Client: Here are a bacterial DUF1857 family protein and a nanobody designed against it.

Target: MLHFEHTIVINEPRQPAHERIDIESLWKALLFRARYPGHFNPALKCRLLNEQENSFTRVIIAGEMELHDEVTLIPGQEIRTLIDGRHQSMHAESVTRIEQPAPGVLQIRFIYRRDSLGEQGGIDADAYLKSAYVQNDREAVATIREMIAHGWSAAHM

Starting nanobody: EVQLAESGGGLVEPGGSLRLSCAASGRISNIVQMGWGRQAPGKQRELVATISSRGSTYYVDSVKGRFTISRDNAKNTVYLQMNSLKPEDTAVYYCNAVVLSGFIILGVSWGQGTQVTVSS

The two are predicted to dock like this:
Amino acid sequence: MLHFEHTIVINEPRQPAHERIDIESLWKALLFRARYPGHFNPALKCRLLNEQENSFTRVIIAGEMELHDEVTLIPGQEIRTLIDGRHQSMHAESVTRIEQPAPGVLQIRFIYRRDSLGEQGGIDADAYLKSAYVQNDREAVATIREMIAHGWSAAHM
Amino acid sequence: EVQLAESGGGLVEPGGSLRLSCAASGRISNIVQMGWGRQAPGKQRELVATISSRGSTYYVDSVKGRFTISRDNAKNTVYLQMNSLKPEDTAVYYCNAVVLSGFIILGVSWGQGTQVTVSS
């Protein structure tokens, strides 16, 4: 089981006001990423099912696999995902959490727990996975900053 | 499925240089990171260098300043320029590609490897 976390700082105390992102805008952008991952990576195809106020299912086509990813929302705070390995071909969990650890500081904590690649290609296979998750999240945050800077709003959805 | 084809390995004297190439084919649109690992005899495979689709690079300390990873997005090819080679760089070098599907990483694809031997 591969388990790791990392954080990305969104706002720092001395950051210019025009570069700051408010929590509501950040939440809406993170939810947009969770619902429509193809806007962040066009190769990702995802169909939504069972939409409820604070949950939905993503049907993800991953090579030959079809995976059902259960998304649970704590509005304004967390997005949790689960592909349950007891019922599917792989196990993957994530948490994306908005945090305010100090005045003027806004950050995102990403937590991952999933099946390890382990001995496949050696122990370093998991190191490559971790590197790619971290980089993918950093690129997603960069995209979110550009979207908000150019006037993106979930109200147009 | 991603296929990787490595080339450029060989025998070289200490202080010499080699350039490795790795061409990706198949479902390449899902690739978010490419890189190189190496495995010396009797050792575990270790990370050497990575490059993201946006061009961000990472190197292990033992190769910083000597190795340079680069990519040609039009050809879906990554290169590893290896300079100032040392006997401890002797290994099979494997190209890899990380394929992502949303928050799920489907896996790491590895090439067949290319031998680099540094000896007098």

How does the nanobody sit?

Consultant: All structures and outcomes here are computed, and none is measured. Numbering runs sequentially along each chain, without an antibody scheme. The binder's framework, CDR1 and CDR2 lie along a helical stretch of the target, from Tyr128 to Thr143. CDR3 reaches between that stretch and the neighbouring strands, with binder Ile104 against target Ile83 and Met90, and binder Ile105 against target Leu129 and Tyr133.

Client: How does Gln33Phe/Ile104Met/Ile105Tyr alter the way the binder recognises the target?

Consultant: Predicted recognition worsens, so the starting sequence remains the working design. Gln33, in CDR1, hydrogen-bonds to target Ser131, which phenylalanine cannot do, and tyrosine may crowd Ile105's place beside target Tyr133. The variant has no reliable pose, so these are inferences, and no single swap can be blamed.

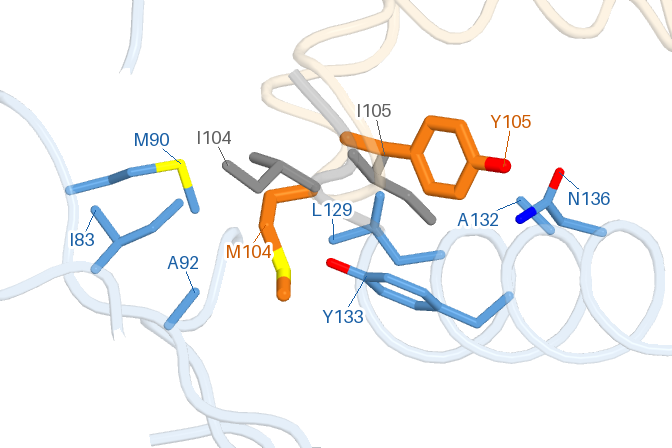
Ile105Tyr and Ile104Met near target Ile83, Met90, Leu129 and Tyr133, with old side chains gray, new ones orange and target residues blue. Here and below, any dashes link polar atoms that lie close in one sampled model; only those that persist from model to model count as bonds in the text.

Client: Could you tell me whether Val32Ser/Gly102Asn/Ile105Leu improves affinity?

Consultant: No, predicted affinity is steady, and the swaps are set aside. Leu105 keeps isoleucine's packing on target Leu129 and Tyr133 and its backbone bond to target Arg114, suggesting that a similar aliphatic shape suffices. Position 32 in CDR1 and position 102 in CDR3 make little contact either way.

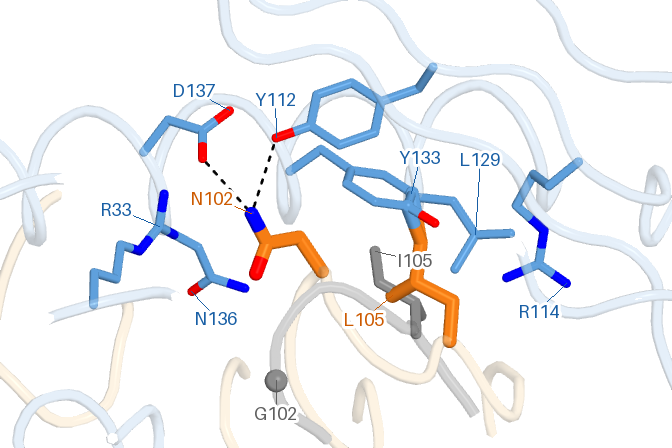
Ile105Leu and Gly102Asn with target Arg114, Leu129, Tyr133 and Asn136.

Client: Does Asn30Ser/Leu100Ile leave affinity intact?

Consultant: No, predicted affinity actually increases, and this becomes the working design. In CDR3, residue 100 moves from target Asn136 to Leu44, a more natural hydrophobic partner. In CDR1, Ser30 gives up asparagine's faint touch on target Ala43. The repacking may explain the gain, but neither swap is isolated.

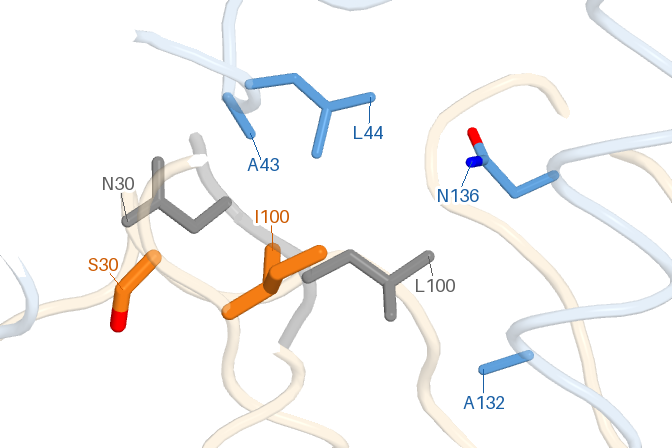
Leu100Ile and Asn30Ser with target Ala43, Leu44 and Asn136.

Client: How does Gln33Asn/Ser101Ala/Val108Phe alter recognition?

Consultant: Modelled recognition worsens, no dependable pose emerges, and the working design stands. Asparagine may be too short for Gln33's hydrogen bonds around target Tyr128, Ser131 and Ala132. In CDR3, alanine lacks the hydroxyl Ser101 offers to the backbone of target Ile61 and Ala62, while phenylalanine adds bulk where Val108 only grazes the target.

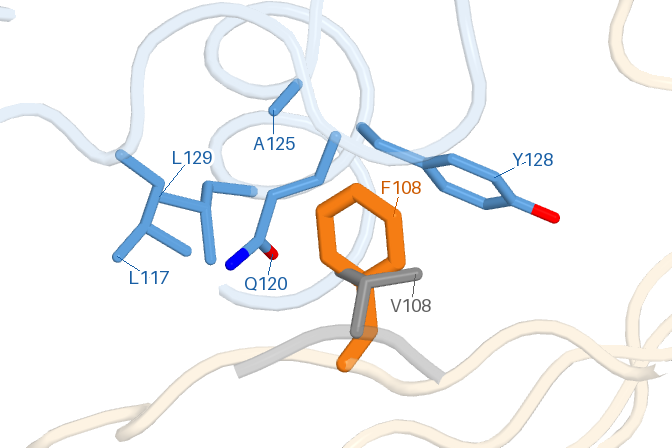
Val108Phe with target Leu117, Ala125, Tyr128 and Leu129.

Client: Does Tyr58Glu/Asn96Gly improve affinity?

Consultant: No, computed affinity holds steady, so neither is kept. In CDR2, Glu58 forms a salt bridge with target Arg138, where tyrosine merely brushes the helix. At the base of CDR3, Gly96 trades packing on target Tyr128 for a backbone hydrogen bond. Binder Gln33 and Leu47 lose hydrogen bonds, perhaps cancelling any benefit.

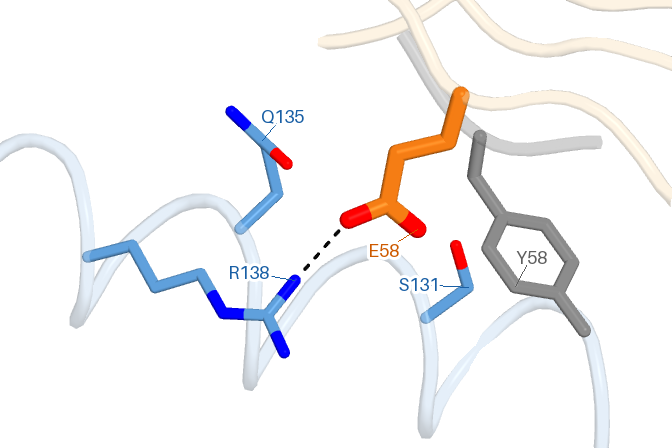
Tyr58Glu with target Ser131, Gln135 and Arg138.

Client: Is affinity intact after Gln33Asn/Leu106Ile?

Consultant: No, predicted affinity drops, and the pair is discarded. CDR3's Leu106 rests on target Ala62, but the variant's pose is too uncertain to compare. Gln33Asn again accompanies a decline, which casts suspicion on the shorter amide without clearing Leu106Ile.

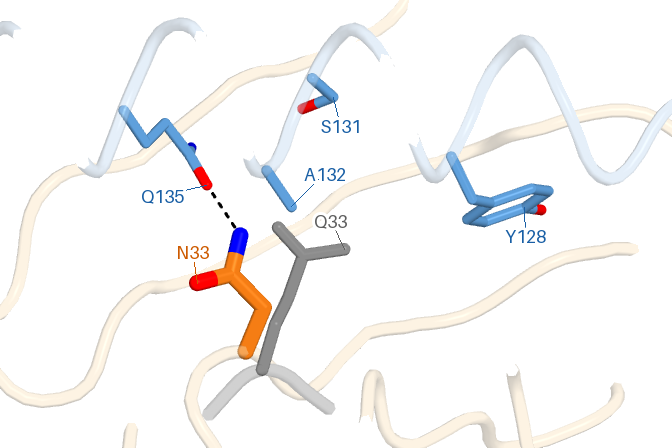
Gln33Asn with target Tyr128, Ser131, Ala132 and Gln135.

Client: What does Arg54Lys/Asn96Ser/Gly107Val do to recognition?

Consultant: Predicted recognition is unchanged, as is the working design. In CDR2, Lys54 still lies against target Glu139 but loses arginine's hydrogen bonds to target Thr143 and the Phe40 backbone, so those may be dispensable. Ser96 packs against and hydrogen-bonds to target Tyr128. CDR3's Val107, like glycine, hardly reaches the target.

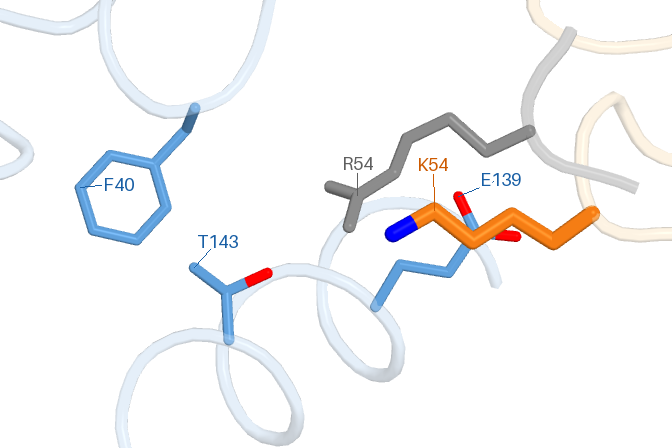
Arg54Lys with target Phe40, Glu139 and Thr143.

Client: Would Asn96Gln/Phe103Tyr/Ile104Val/Leu106Pro improve affinity?

Consultant: No, expected affinity drops, with no trustworthy pose, and these CDR3 swaps are dropped. Phe103 sits on target Pro37, Arg58 and Ile60, where an added hydroxyl might not fit. Valine shortens Ile104's reach toward target Leu67, Ile83 and Met90. Proline constrains the backbone, and glutamine lengthens the side chain beside target Tyr128. Any could contribute.

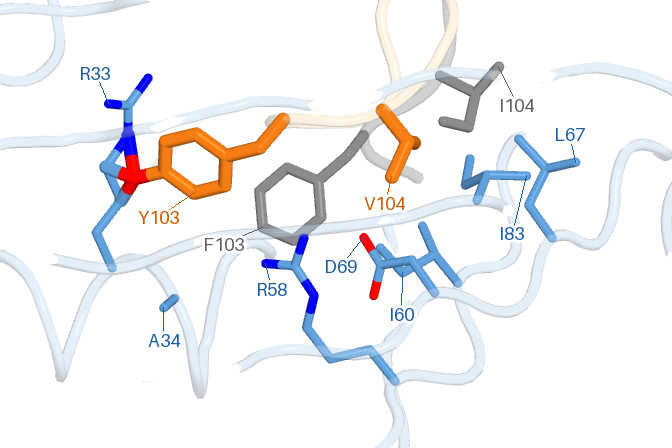
Phe103Tyr and Ile104Val with target Arg58, Ile60, Leu67 and Ile83.

Client: Does Ile51Thr/Val98Met leave affinity intact?

Consultant: No, modelled affinity falls, the pose becomes uncertain, and the working design stays. CDR3's Val98 packs against target Tyr128, where methionine may be too long. CDR2's Ile51 only skims target Gln135, but this position usually faces the nanobody's core, so threonine could instead unsettle the fold.

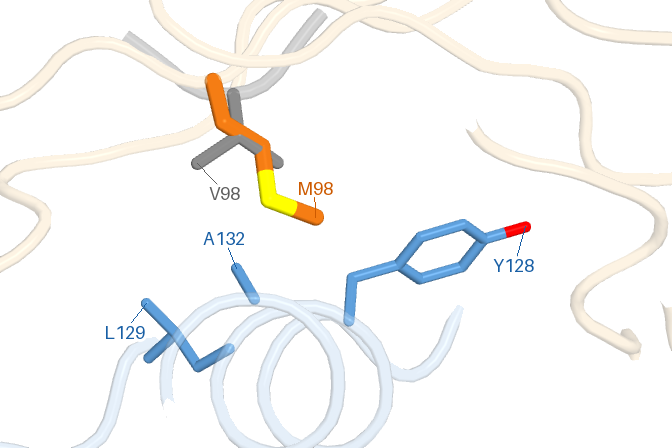
Val98Met with target Tyr128, Leu129 and Ala132.

Client: How does Ser52Leu/Gly102Ser/Ile105Arg alter recognition?

Consultant: Predicted recognition worsens sharply, without a credible pose, so nothing carries forward. Leucine cannot supply the hydrogen bond from CDR2's Ser52 to target Glu139. Arginine brings charge to Ile105's hydrophobic seat on target Leu129, Ala132 and Tyr133, close to the positive Arg114. Both seem likelier causes than serine at the lightly engaged position 102.

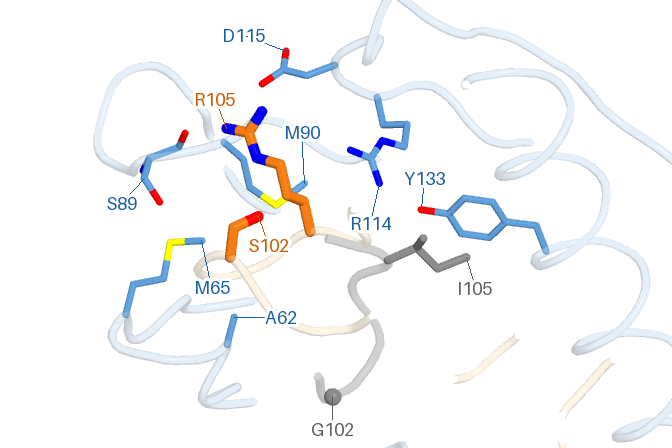
Ile105Arg and Gly102Ser, overlaid on the earlier design's pose, with target Ala62, Met90, Arg114 and Tyr133.

Client: Could you tell me whether Val32Phe/Ser52Thr/Tyr58Val/Phe103Gly improves affinity?

Consultant: Yes, predicted affinity improves, and all are adopted. Phe32 covers target Ala132, Gln135 and Asn136, whereas valine scarcely touches the target. Thr52 preserves the hydrogen bond to target Glu139 and adds packing, and Val58 settles on target Gln135. Gly103 surrenders the ring's contacts with target Pro37, Arg58 and Ile60. Better coverage of the helix may outweigh that loss, or glycine may relax the loop.

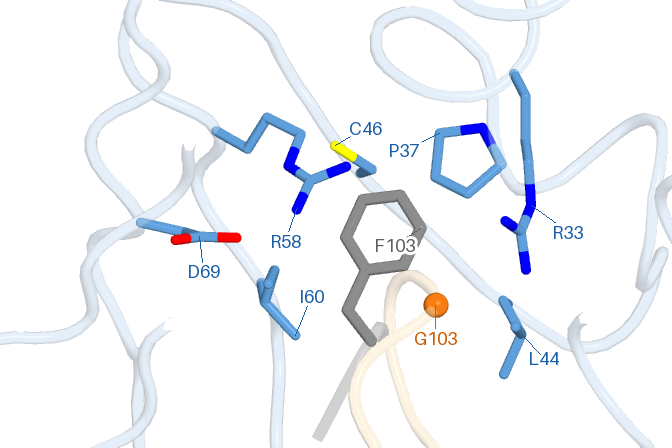
Phe103Gly with target Pro37, Leu44, Arg58 and Ile60.

Client: Does affinity stay intact with Arg27Lys/Arg54Asp/Leu106Ile?

Consultant: No, computed affinity drops steeply, no convincing pose remains, and the swaps are rejected. Arg54 lies against target Glu139, so aspartate would plausibly be repelled where lysine is tolerated. Lysine retains the charge of CDR1's Arg27, beside target Gly63. Leu106Ile, by target Ala62, again features in a decline, though never alone.

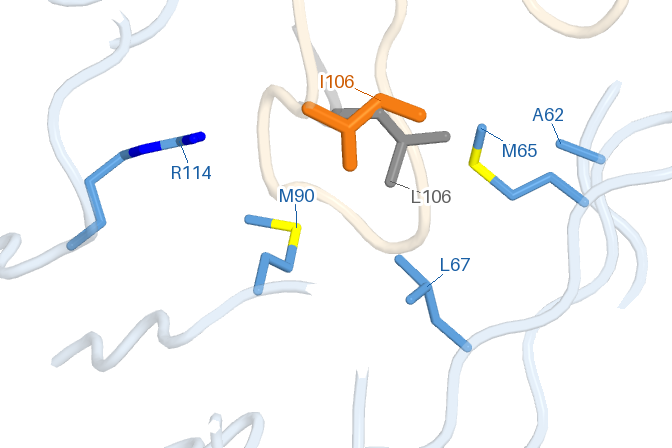
Leu106Ile with target Ala62, Met65, Leu67 and Met90.

Client: How does Gln33Ile/Val99Ser/Ser101Met alter recognition?

Consultant: Modelled recognition improves, giving a new working design. Met101 exchanges serine's hydrogen bond to the target Ile61 backbone for broad packing on target Ile60, Ile61, Ala62, Met65, Glu66 and Leu67. A long, flexible side chain seems suited to these largely hydrophobic strands. Ile33 packs on target Tyr128 as well as Ala132, so that position need not be polar. CDR3's residue 99 has no lasting contact either way. The credit belongs to the set.

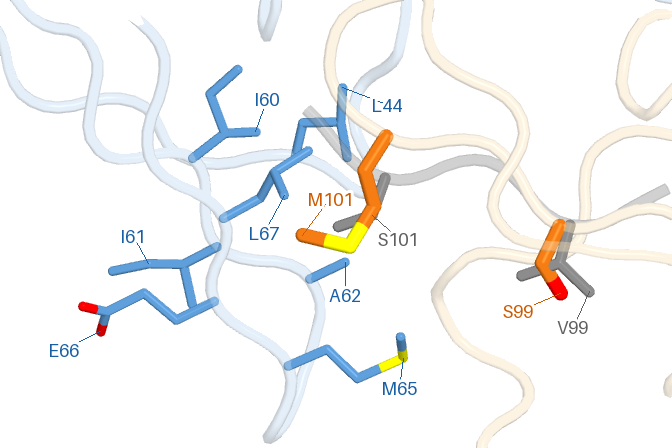
Ser101Met and Val99Ser with target Ile60, Ala62, Met65 and Leu67.

Client: Does Thr50Asn/Gly102Asn improve affinity?

Consultant: No, predicted affinity drops substantially, and the working design stands. In CDR2, Asn50 loses threonine's packing on target Tyr128, and binder Ile33 also leaves that ring. Asn102 meets target Pro37 and Ile60 but forfeits glycine's backbone bond to target Arg58. Since Gly102Asn is tolerated in the second round, either Thr50Asn is responsible or the altered CDR3 now needs glycine.

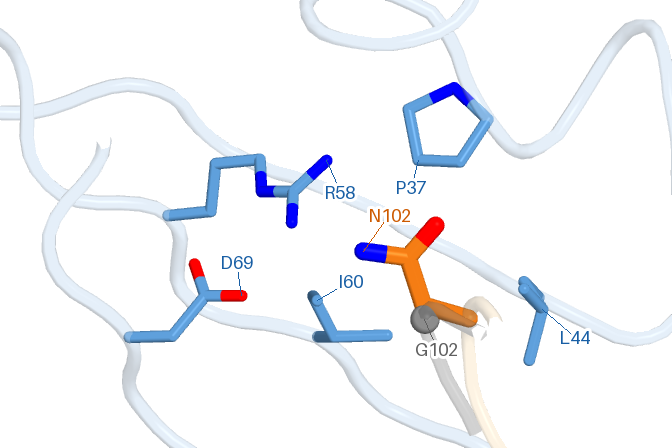
Gly102Asn with target Pro37, Arg58 and Ile60.

Client: Does Ser29Ala/Thr57Ile leave affinity intact?

Consultant: No, expected affinity actually increases, and both are kept. CDR1's residue 29 rests on target Ala62 before and after, while CDR2's residue 57 makes no consistent contact. Both become less polar, but the contacts do not explain the gain.

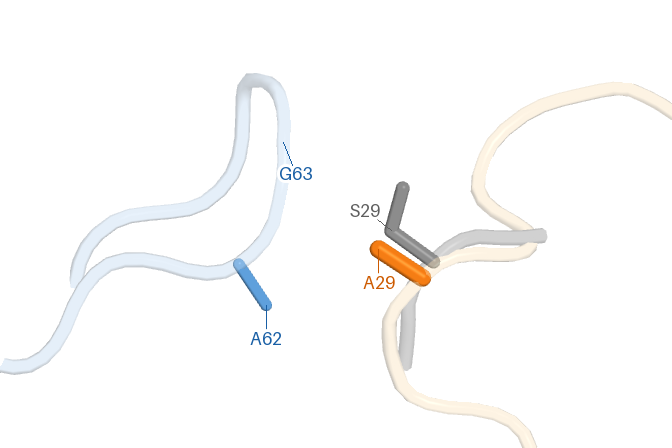
Ser29Ala with target Ala62 and Gly63.

Client: How does Ile104Met/Val108Leu alter recognition?

Consultant: Predicted recognition is unchanged, so the pair is not adopted. Met104 keeps target Ile83 and Ala92, leaves Met90, and extends to Glu93, Ser94, Tyr112 and Tyr133. Leu108 adds target Ala125 to valine's contact with Tyr128. Wider contact does not guarantee a better design.

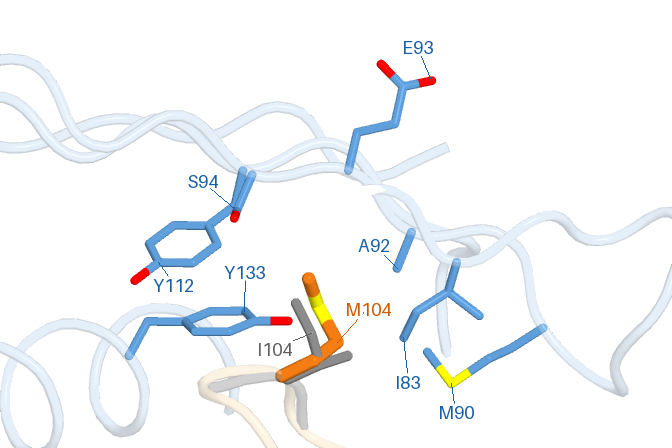
Ile104Met with target Ile83, Met90, Ala92, Tyr112 and Tyr133.

Client: And does Ile104Met/Leu106Thr/Val108Leu improve affinity?

Consultant: Yes, predicted affinity improves, and all are carried forward. Only Leu106Thr distinguishes this from the previous round, so it makes the difference in this combination. Threonine gives up leucine's packing on target Met65 and only grazes target Leu67 and Met90. Met104 lies against target Ile83, Ala92, Tyr112 and Tyr133, while Leu108 now also reaches target Leu117. Perhaps a smaller, polar residue lets its neighbours settle.

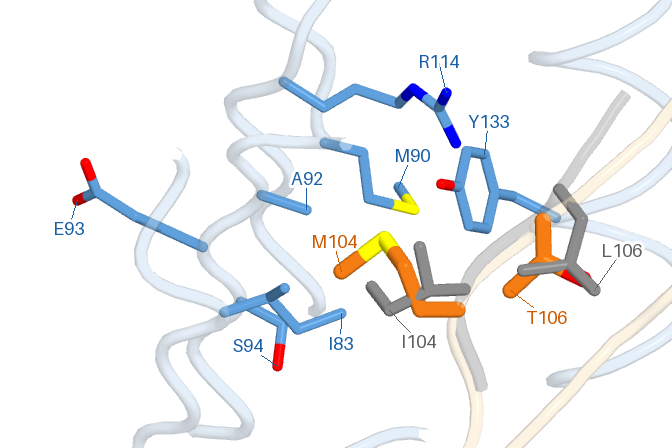
Ile104Met and Leu106Thr with target Ile83, Met90, Ala92 and Tyr133.

Client: Which design comes out best overall?

Consultant: That one. It is predicted to bind far better than the start, with a confidently modelled interface.

Final nanobody: EVQLAESGGGLVEPGGSLRLSCAASGRIASIFIMGWGRQAPGKQRELVATITSRGSIVYVDSVKGRFTISRDNAKNTVYLQMNSLKPEDTAVYYCNAVSIMGGMITGLSWGQGTQVTVSS

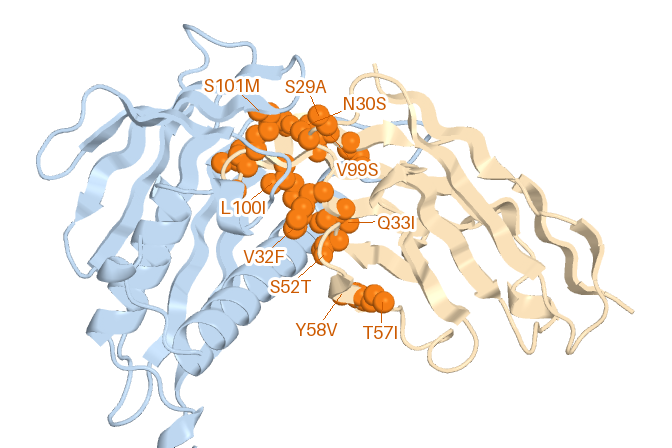
The whole final complex, with the target pale blue, the binder pale orange and side chains that differ from the start as orange spheres.

Client: So what does this target want from a binder?

Consultant: The predictions favor hydrophobic side chains on CDR3: methionine at 101 across target Ile60, Met65 and Leu67, methionine or isoleucine at 104 by target Ile83, and isoleucine or leucine at 105 against target Leu129 and Tyr133. Small residues suit the positions between them, with glycine at 102 and 103 and threonine at 106.

Along the helix, they favor surrounding target Tyr128 and Ala132 with binder Ile33, Leu47, Val98, Leu108 and Trp110. Near target Gln135 and Glu139, they favor binder Phe32, small hydroxyl side chains at 50 and 52, and a positive residue at 54.

They argue against charge or an aromatic ring at binder position 105, an acid at 54, leucine at 52, asparagine at 33 or 50, methionine at 98, and isoleucine or proline at 106. Each of those appears only alongside other swaps, so these cautions remain inferences.